How can a small helical protein grip a surface where exposed aromatic rings and bare backbone sit among charged side chains? The rings offer something to pack against, but any polar group covered along with them needs a partner to replace the water it loses. This is the problem posed by a site on thioredoxin reductase from Cyanidiaceae.

Target sequence, possibly a single domain: MGRSSLDGEAEKQVKSALEERGVVVVFSKTYCGFCAAVKRLFERLGIPYKALELDLLPLGAAMQRVLAGMTGQRTVPSVWVRGQHLGGNDAVQELYRAGRLLPILDAAGIVHG

Starting minibinder, 67 residues: SELERRLERMSELIRAAPSRESKRRTALRYIEKNLPPRPARHYLKPLDDIVDDAWAEHEEEQAAAAQ

All structures and binding outcomes here are computed, with none measured. Each mutant is made from the current lead and compared with it. Target residues are always labelled as such, and all others belong to the binder.

## Mutant 1: E8Q and R15N

On helix 1, E8 lies against target A37 and forms a salt bridge with target R40, while R15 covers target F34 and pairs with target D90. What happens when E8Q and R15N substitute neutral amides?

Result: Computed binding goes down, and the binder cannot be placed reliably. Removing the charge pairs is a plausible cause, though neither mutation can be blamed individually.

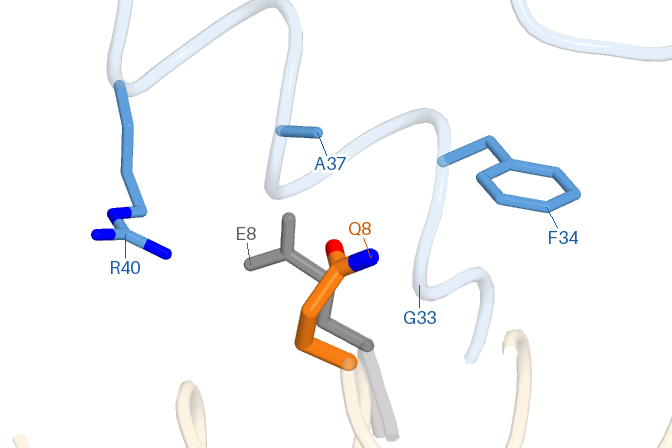
E8Q, overlaid on the earlier pose, is shown near target G33, F34, A37 and R40, with the old side chain gray, the new one orange and target residues blue. Here and below, any dashes link polar atoms that lie close in one sampled model; the text goes by what most predictions agree on, which may be fewer bonds.

## Mutant 2: S11Q

S11, on helix 1, nestles against target G33 and F34 and hydrogen-bonds to the glycine's backbone. How does a longer polar side chain, S11Q, fare?

Result: This is a poorer predicted binder, with no dependable bound structure. Glycine lets a helix approach closely, so glutamine may be too long for the gap.

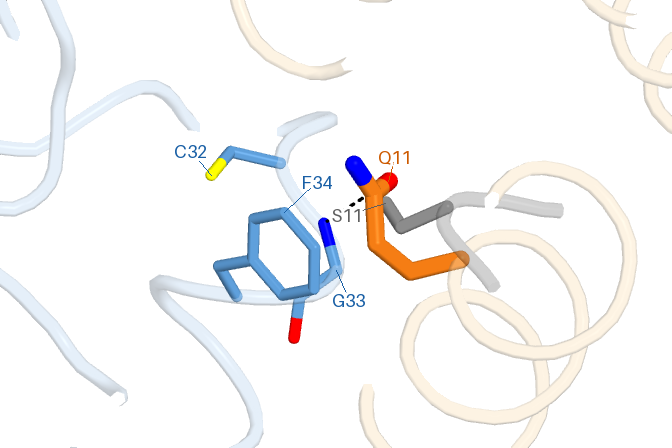
S11Q is shown with target C32, G33 and F34.

## Mutant 3: D49Y and D53S

On helix 3, D49 and D53 both form salt bridges with target K29, and D49 also touches target Y31. What comes of trading these acids for a ring and a hydroxyl, through D49Y and D53S?

Result: The pair is predicted to be damaging, and its placement is uncertain. Target K29 presumably loses its acidic partners without adequate compensation.

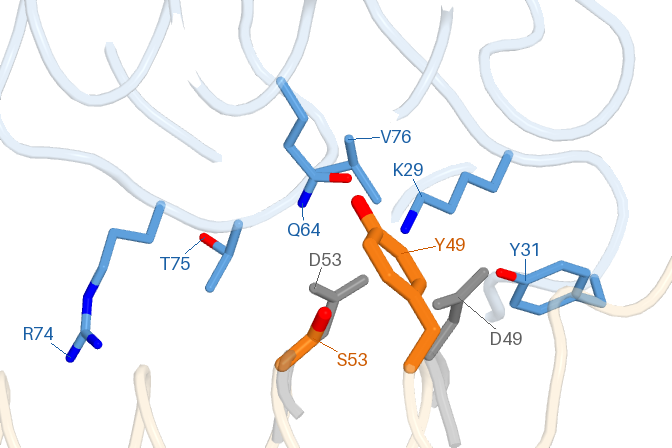
D49Y and D53S are overlaid on the earlier pose near target K29, Y31, R74 and T75.

## Mutant 4: S11L

S11 both touches target F34 and bonds to the backbone of target G33. What if S11L makes this position hydrophobic?

Result: The mutant is expected to be a weaker binder, and no convincing complex emerges. Leucine's side chain cannot hydrogen-bond and, like glutamine, probably takes up too much room.

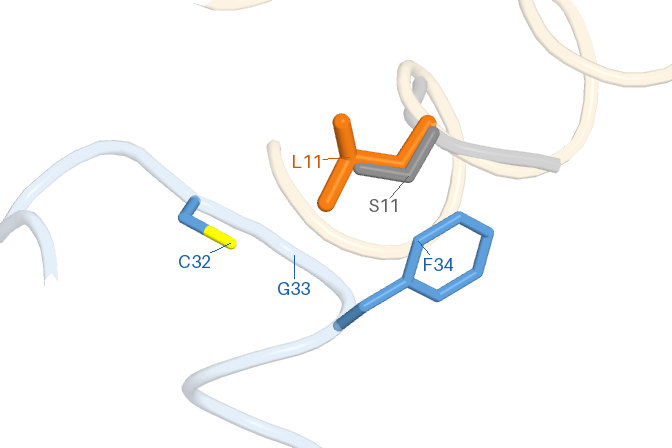
S11L is overlaid on the earlier pose beside target C32, G33 and F34.

## Mutant 5: E8H

E8 contacts target A37 and pairs with target R40. How does a ring compare with this charge when E8H introduces histidine?

Result: Computed binding goes up, and this becomes the current lead. H8 keeps target A37, reaches target F34 and hydrogen-bonds to target R40. Elsewhere, D53 gains a hydrogen bond to target Y31, and E57 meets target T75 and no longer sits close to the like-charged target D90. Ring packing and these adjustments may outweigh the lost salt bridge.

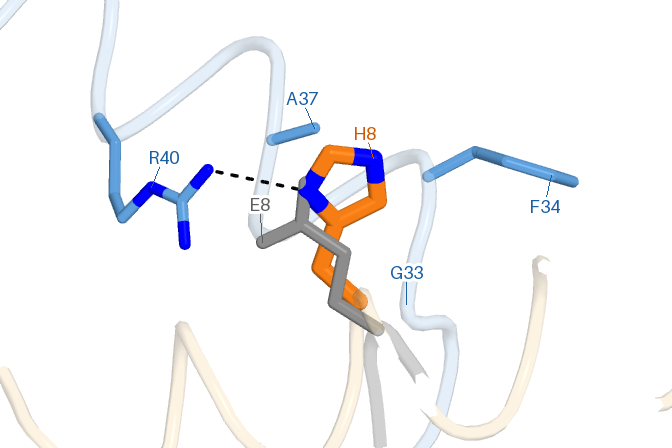
E8H is shown with target G33, F34, A37 and R40.

## Mutant 6: E57R

E57, on helix 3, now rests against target F34 and T75. What does reversing its charge with E57R do?

Result: The mutant is a far better predicted binder, so E57R joins E8H in the current lead. R57 retains both neighbours and adds a hydrogen bond to the backbone of target V76. Arginine can donate to a backbone carbonyl, as glutamate cannot, which likely contributes to the gain.

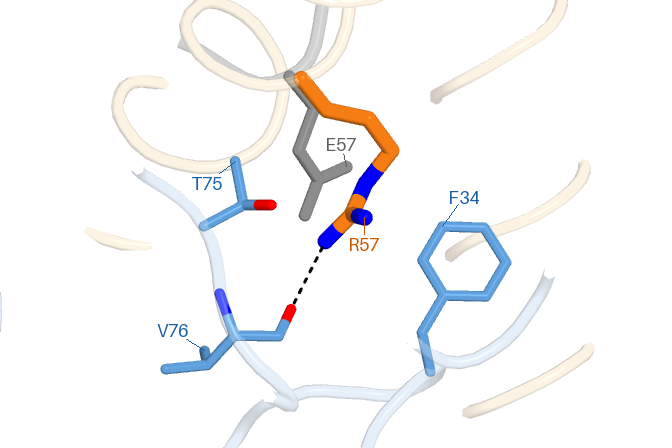
E57R is shown with target F34, T75 and V76.

## Mutant 7: E12R and P46D

E12 on helix 1 leans on target F34, and P46 on helix 3 on target Y31. How does the interface respond to E12R with P46D?

Result: Computed binding goes down sharply, and the binder shifts. R12 has no lasting contact, D46 only grazes target D55, and E4 leaves target A36. Lost packing on both aromatic rings may be responsible.

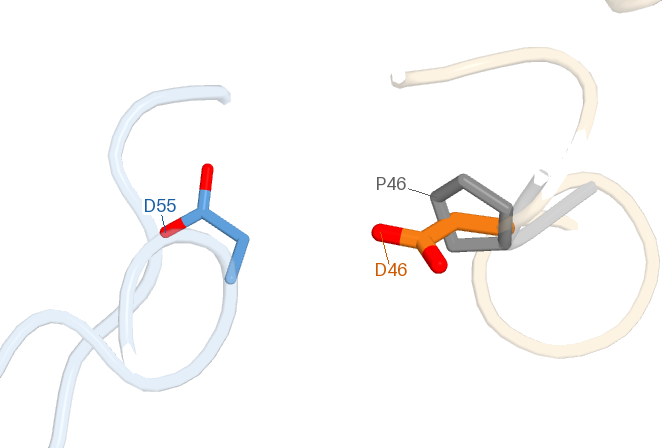
P46D is shown near target D55, with the old binder overlaid on the new pose.

## Mutant 8: E12N and R15I

E12 and R15 both contact target F34, and R15 also bridges to target D90. What follows from the shorter amide of E12N and the branched hydrocarbon of R15I?

Result: Together they are predicted to be severely damaging, leaving no trustworthy complex. Shorter side chains may fail to reach the ring, and isoleucine cannot form a salt bridge, but the two effects are not separated.

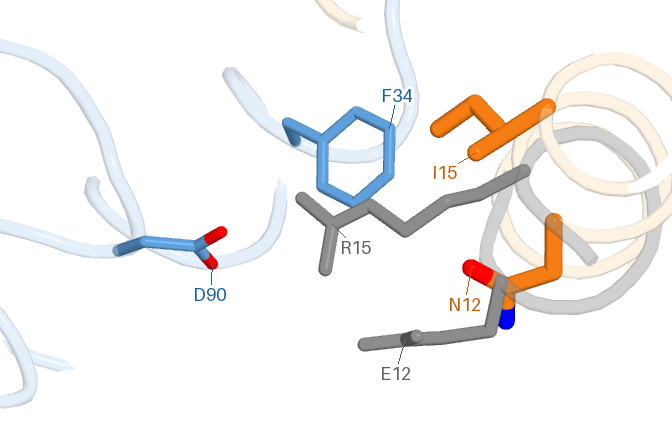
E12N and R15I are shown with target F34 and D90.

## Mutant 9: E4D and Y43E

E4, early in helix 1, touches target A36 near the like charge of target E43. On helix 3, the binder's Y43 meets target Y31. Which way do E4D and Y43E move the prediction?

Result: A much weaker binder is expected, and its position is unresolved. Putting a charge in place of an aromatic contact could be costly, although shortening residue 4 may also matter.

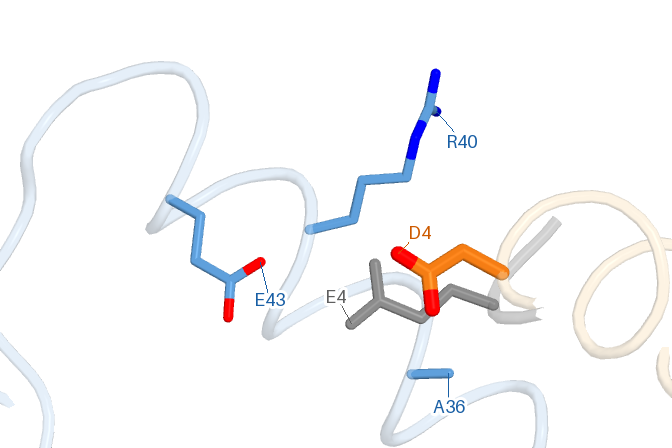
E4D is overlaid on the earlier pose near target A36, R40 and E43.

## Mutant 10: P46K

P46 sets its compact ring against target Y31. What does a long, flexible lysine do here, in P46K?

Result: Computed binding goes down. The binder moves, and K46 merely brushes target D55. Y43 gains a hydrogen bond to target T30, but E4 loses target A36. The shifted arrangement seems to fit less well overall.

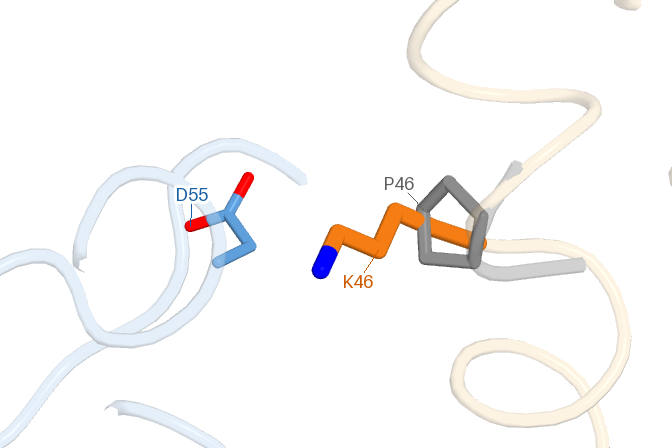
P46K is shown near target D55, with the old binder overlaid on the new pose.

## Mutant 11: S11D and P46K

S11 still sits on target G33 and F34, and P46 on target Y31. What happens when S11D accompanies P46K?

Result: The combination is predicted to be advantageous, and both mutations enter the current lead. D11 preserves serine's packing and its hydrogen bond to the backbone of target G33, while K46 lies on target Y31. H8 gains contact with target G33 and D53 packs against target Y31, though R57 leaves target T75.

Since P46K alone is unfavourable, S11D makes the difference in this background. A short hydrogen-bond acceptor may anchor helix 1 more securely.

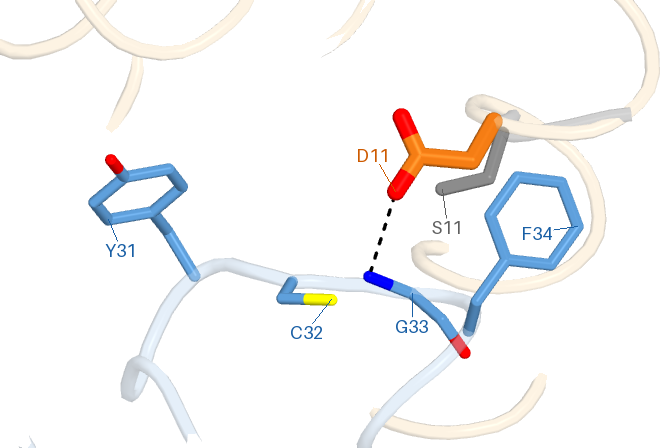
S11D is shown with target Y31, C32, G33 and F34.

## Mutant 12: E60Y

E60, on helix 3, touches target Q73 and T75, hydrogen-bonding to that threonine and to the backbone of target R74. How does this loop receive the ring of E60Y?

Result: The mutant is a poorer predicted binder. Y60 spreads across target G72 through T75 but makes neither hydrogen bond, suggesting that polar pairing matters more here than coverage.

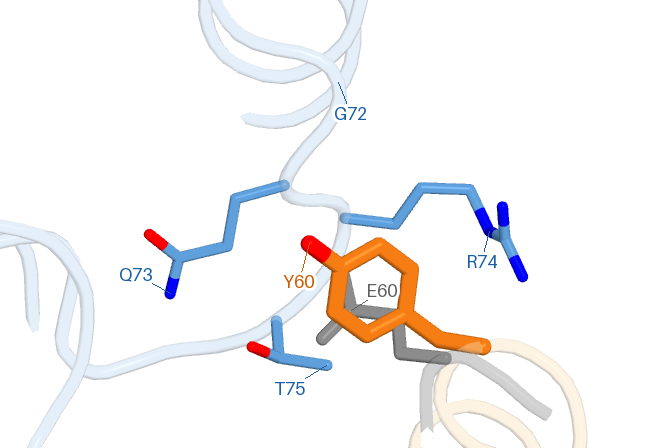
E60Y is shown with target G72, Q73, R74 and T75.

## Mutant 13: R57E

R57 contacts target F34 and bonds to the backbone of target V76. With D11 and K46 now present, what does restoring glutamate through R57E do?

Result: Computed binding goes down. E57 only skims target F34 and T75. D11 gains a bond to the backbone of target F34, but that apparently cannot replace arginine's contacts.

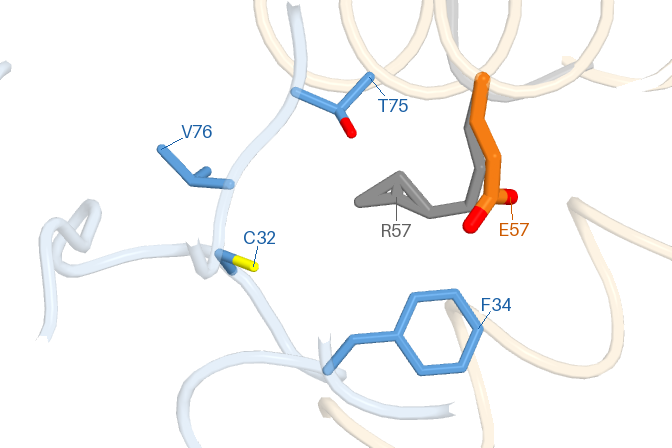
R57E is shown with target C32, F34, T75 and V76.

## Mutant 14: H8E and D11Q

H8 covers target G33, F34 and A37, while D11 touches the first two and bonds to the glycine's backbone. What is the effect of H8E with D11Q?

Result: This is a far poorer predicted binder. E8 recovers its salt bridge with target R40, and Q11 bonds to the backbone of target Y31 instead. However, positions 8, 11 and 12 all lose target F34, a likely reason for the drop.

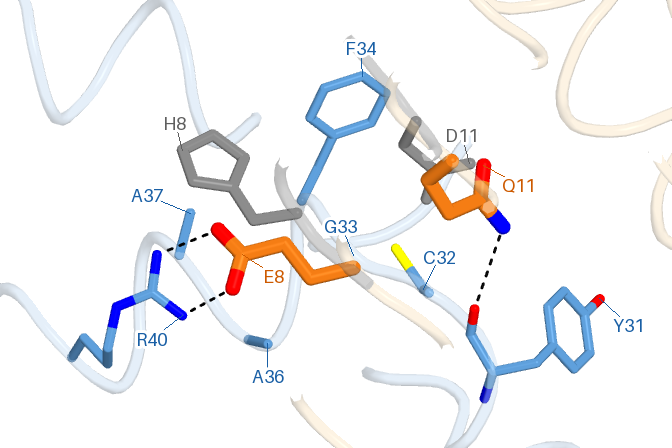
H8E and D11Q are shown with target Y31, G33, F34, A37 and R40.

## Mutant 15: L7Y

L7, on helix 1, has only glancing contact with target T30, Y31 and G33. What does the larger side chain of L7Y bring?

Result: It is predicted to be highly damaging. Y7 scarcely reaches target G33, while E4 stops packing against target A36 and D53 against target Y31. The ring may disturb the surrounding fit.

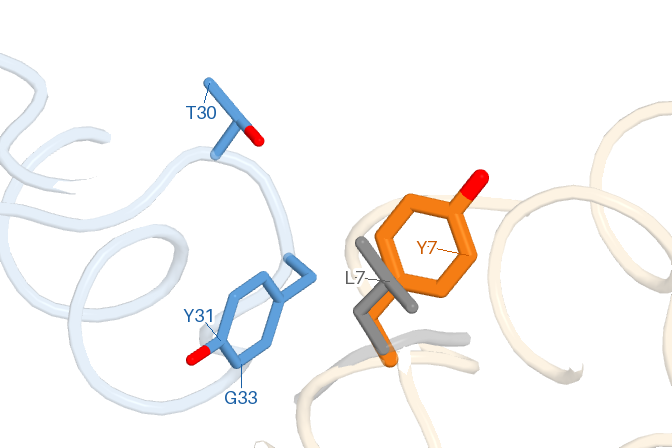
L7Y is shown with target T30, Y31 and G33.

## Mutant 16: R5H

R5, on helix 1, lies against target R40, although both are positive. Does it matter if R5H substitutes a mostly neutral ring?

Result: The mutation is predicted to be tolerated, with essentially no change, and the current lead keeps R5. H5 touches the same target arginine, so either side chain appears adequate.

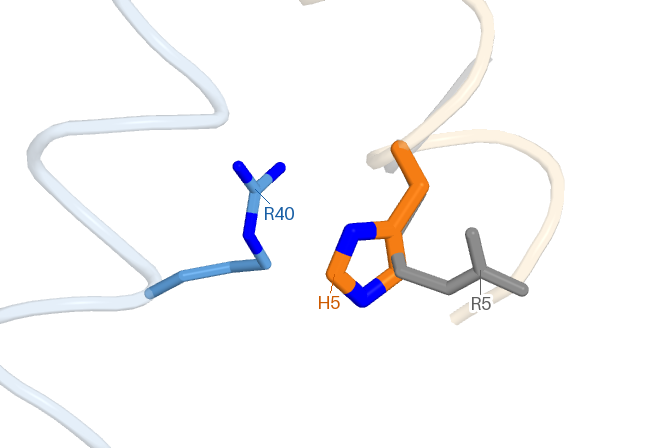
R5H is shown with target R40.

## Mutant 17: A56I and E59K

On helix 3, A56 lightly touches target R74 and T75, and E59 forms a salt bridge with that arginine. How do added bulk from A56I and charge reversal from E59K play out?

Result: A weaker binder is expected. I56 still makes only faint contact, K59 finds no stable partner, and E60 loses target Q73 and its hydrogen bond to target T75. The broken salt bridge is a reasonable suspect, but isoleucine may contribute.

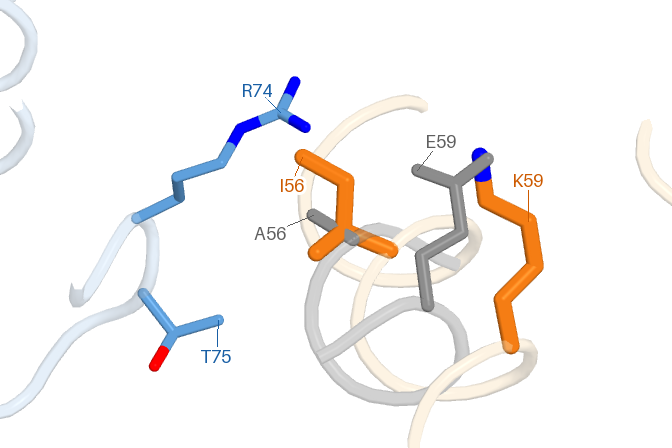
A56I and E59K are shown with target R74 and T75.

## Mutant 18: L7W

L7 sits just within reach of target T30, Y31 and G33. What happens with the double ring of L7W?

Result: Computed binding goes down steeply. W7 bonds to the backbone of target Y31 and presses on target C32, G33 and F34, and E4 gains a salt bridge with target R40. Meanwhile, R5 loses target R40 and H8 loses target A37. These contacts do not explain so large a fall, though the tyrosine result also suggests that bulky rings fit poorly here.

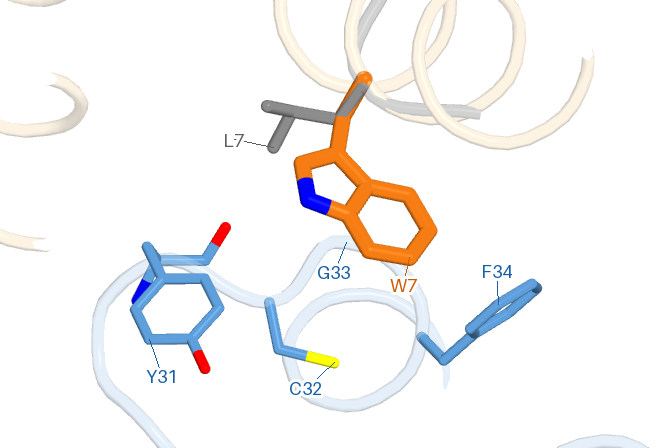
L7W is shown with target Y31, C32, G33 and F34, with the old binder overlaid on the new pose.

## What does this target want?

The best design is mutant 11, which carries E8H, S11D, P46K and E57R. It is a far better predicted binder than the start, and its interface is modelled with confidence.

Final sequence: SELERRLHRMDELIRAAPSRESKRRTALRYIEKNLPPRPARHYLKKLDDIVDDAWARHEEEQAAAAQ

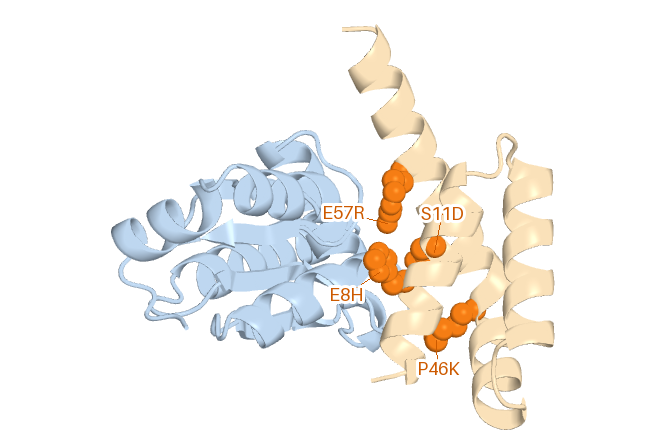
The whole complex shows the target in pale blue and the binder in pale orange, with side chains changed from the start as orange spheres.

The predictions favour a binder that surrounds both aromatic rings. H8, D11, E12, R15 and R57 gather around target F34, while Y43, K46, D49, I50 and D53 cover target Y31. The clearest preferences are histidine at 8, a short hydrogen-bonding residue at 11, and arginine at 57 to reach the backbone of target V76. Lysine at 46 has support only alongside D11.

Around this core, the predictions favour keeping complementary polar partners: R15 for target D90, D53 for target K29, E59 for target R74, and E60 for hydrogen bonds to the target loop at R74 and T75. The evidence for those salt bridges is less direct, since it comes from paired mutations. Position 5 accepts either arginine or histidine.

The predictions argue against large aromatics at 7, longer side chains at 11, glutamate at 57 and tyrosine at 60. On this surface, a side chain that touches more of the target can still make a poorer predicted binder.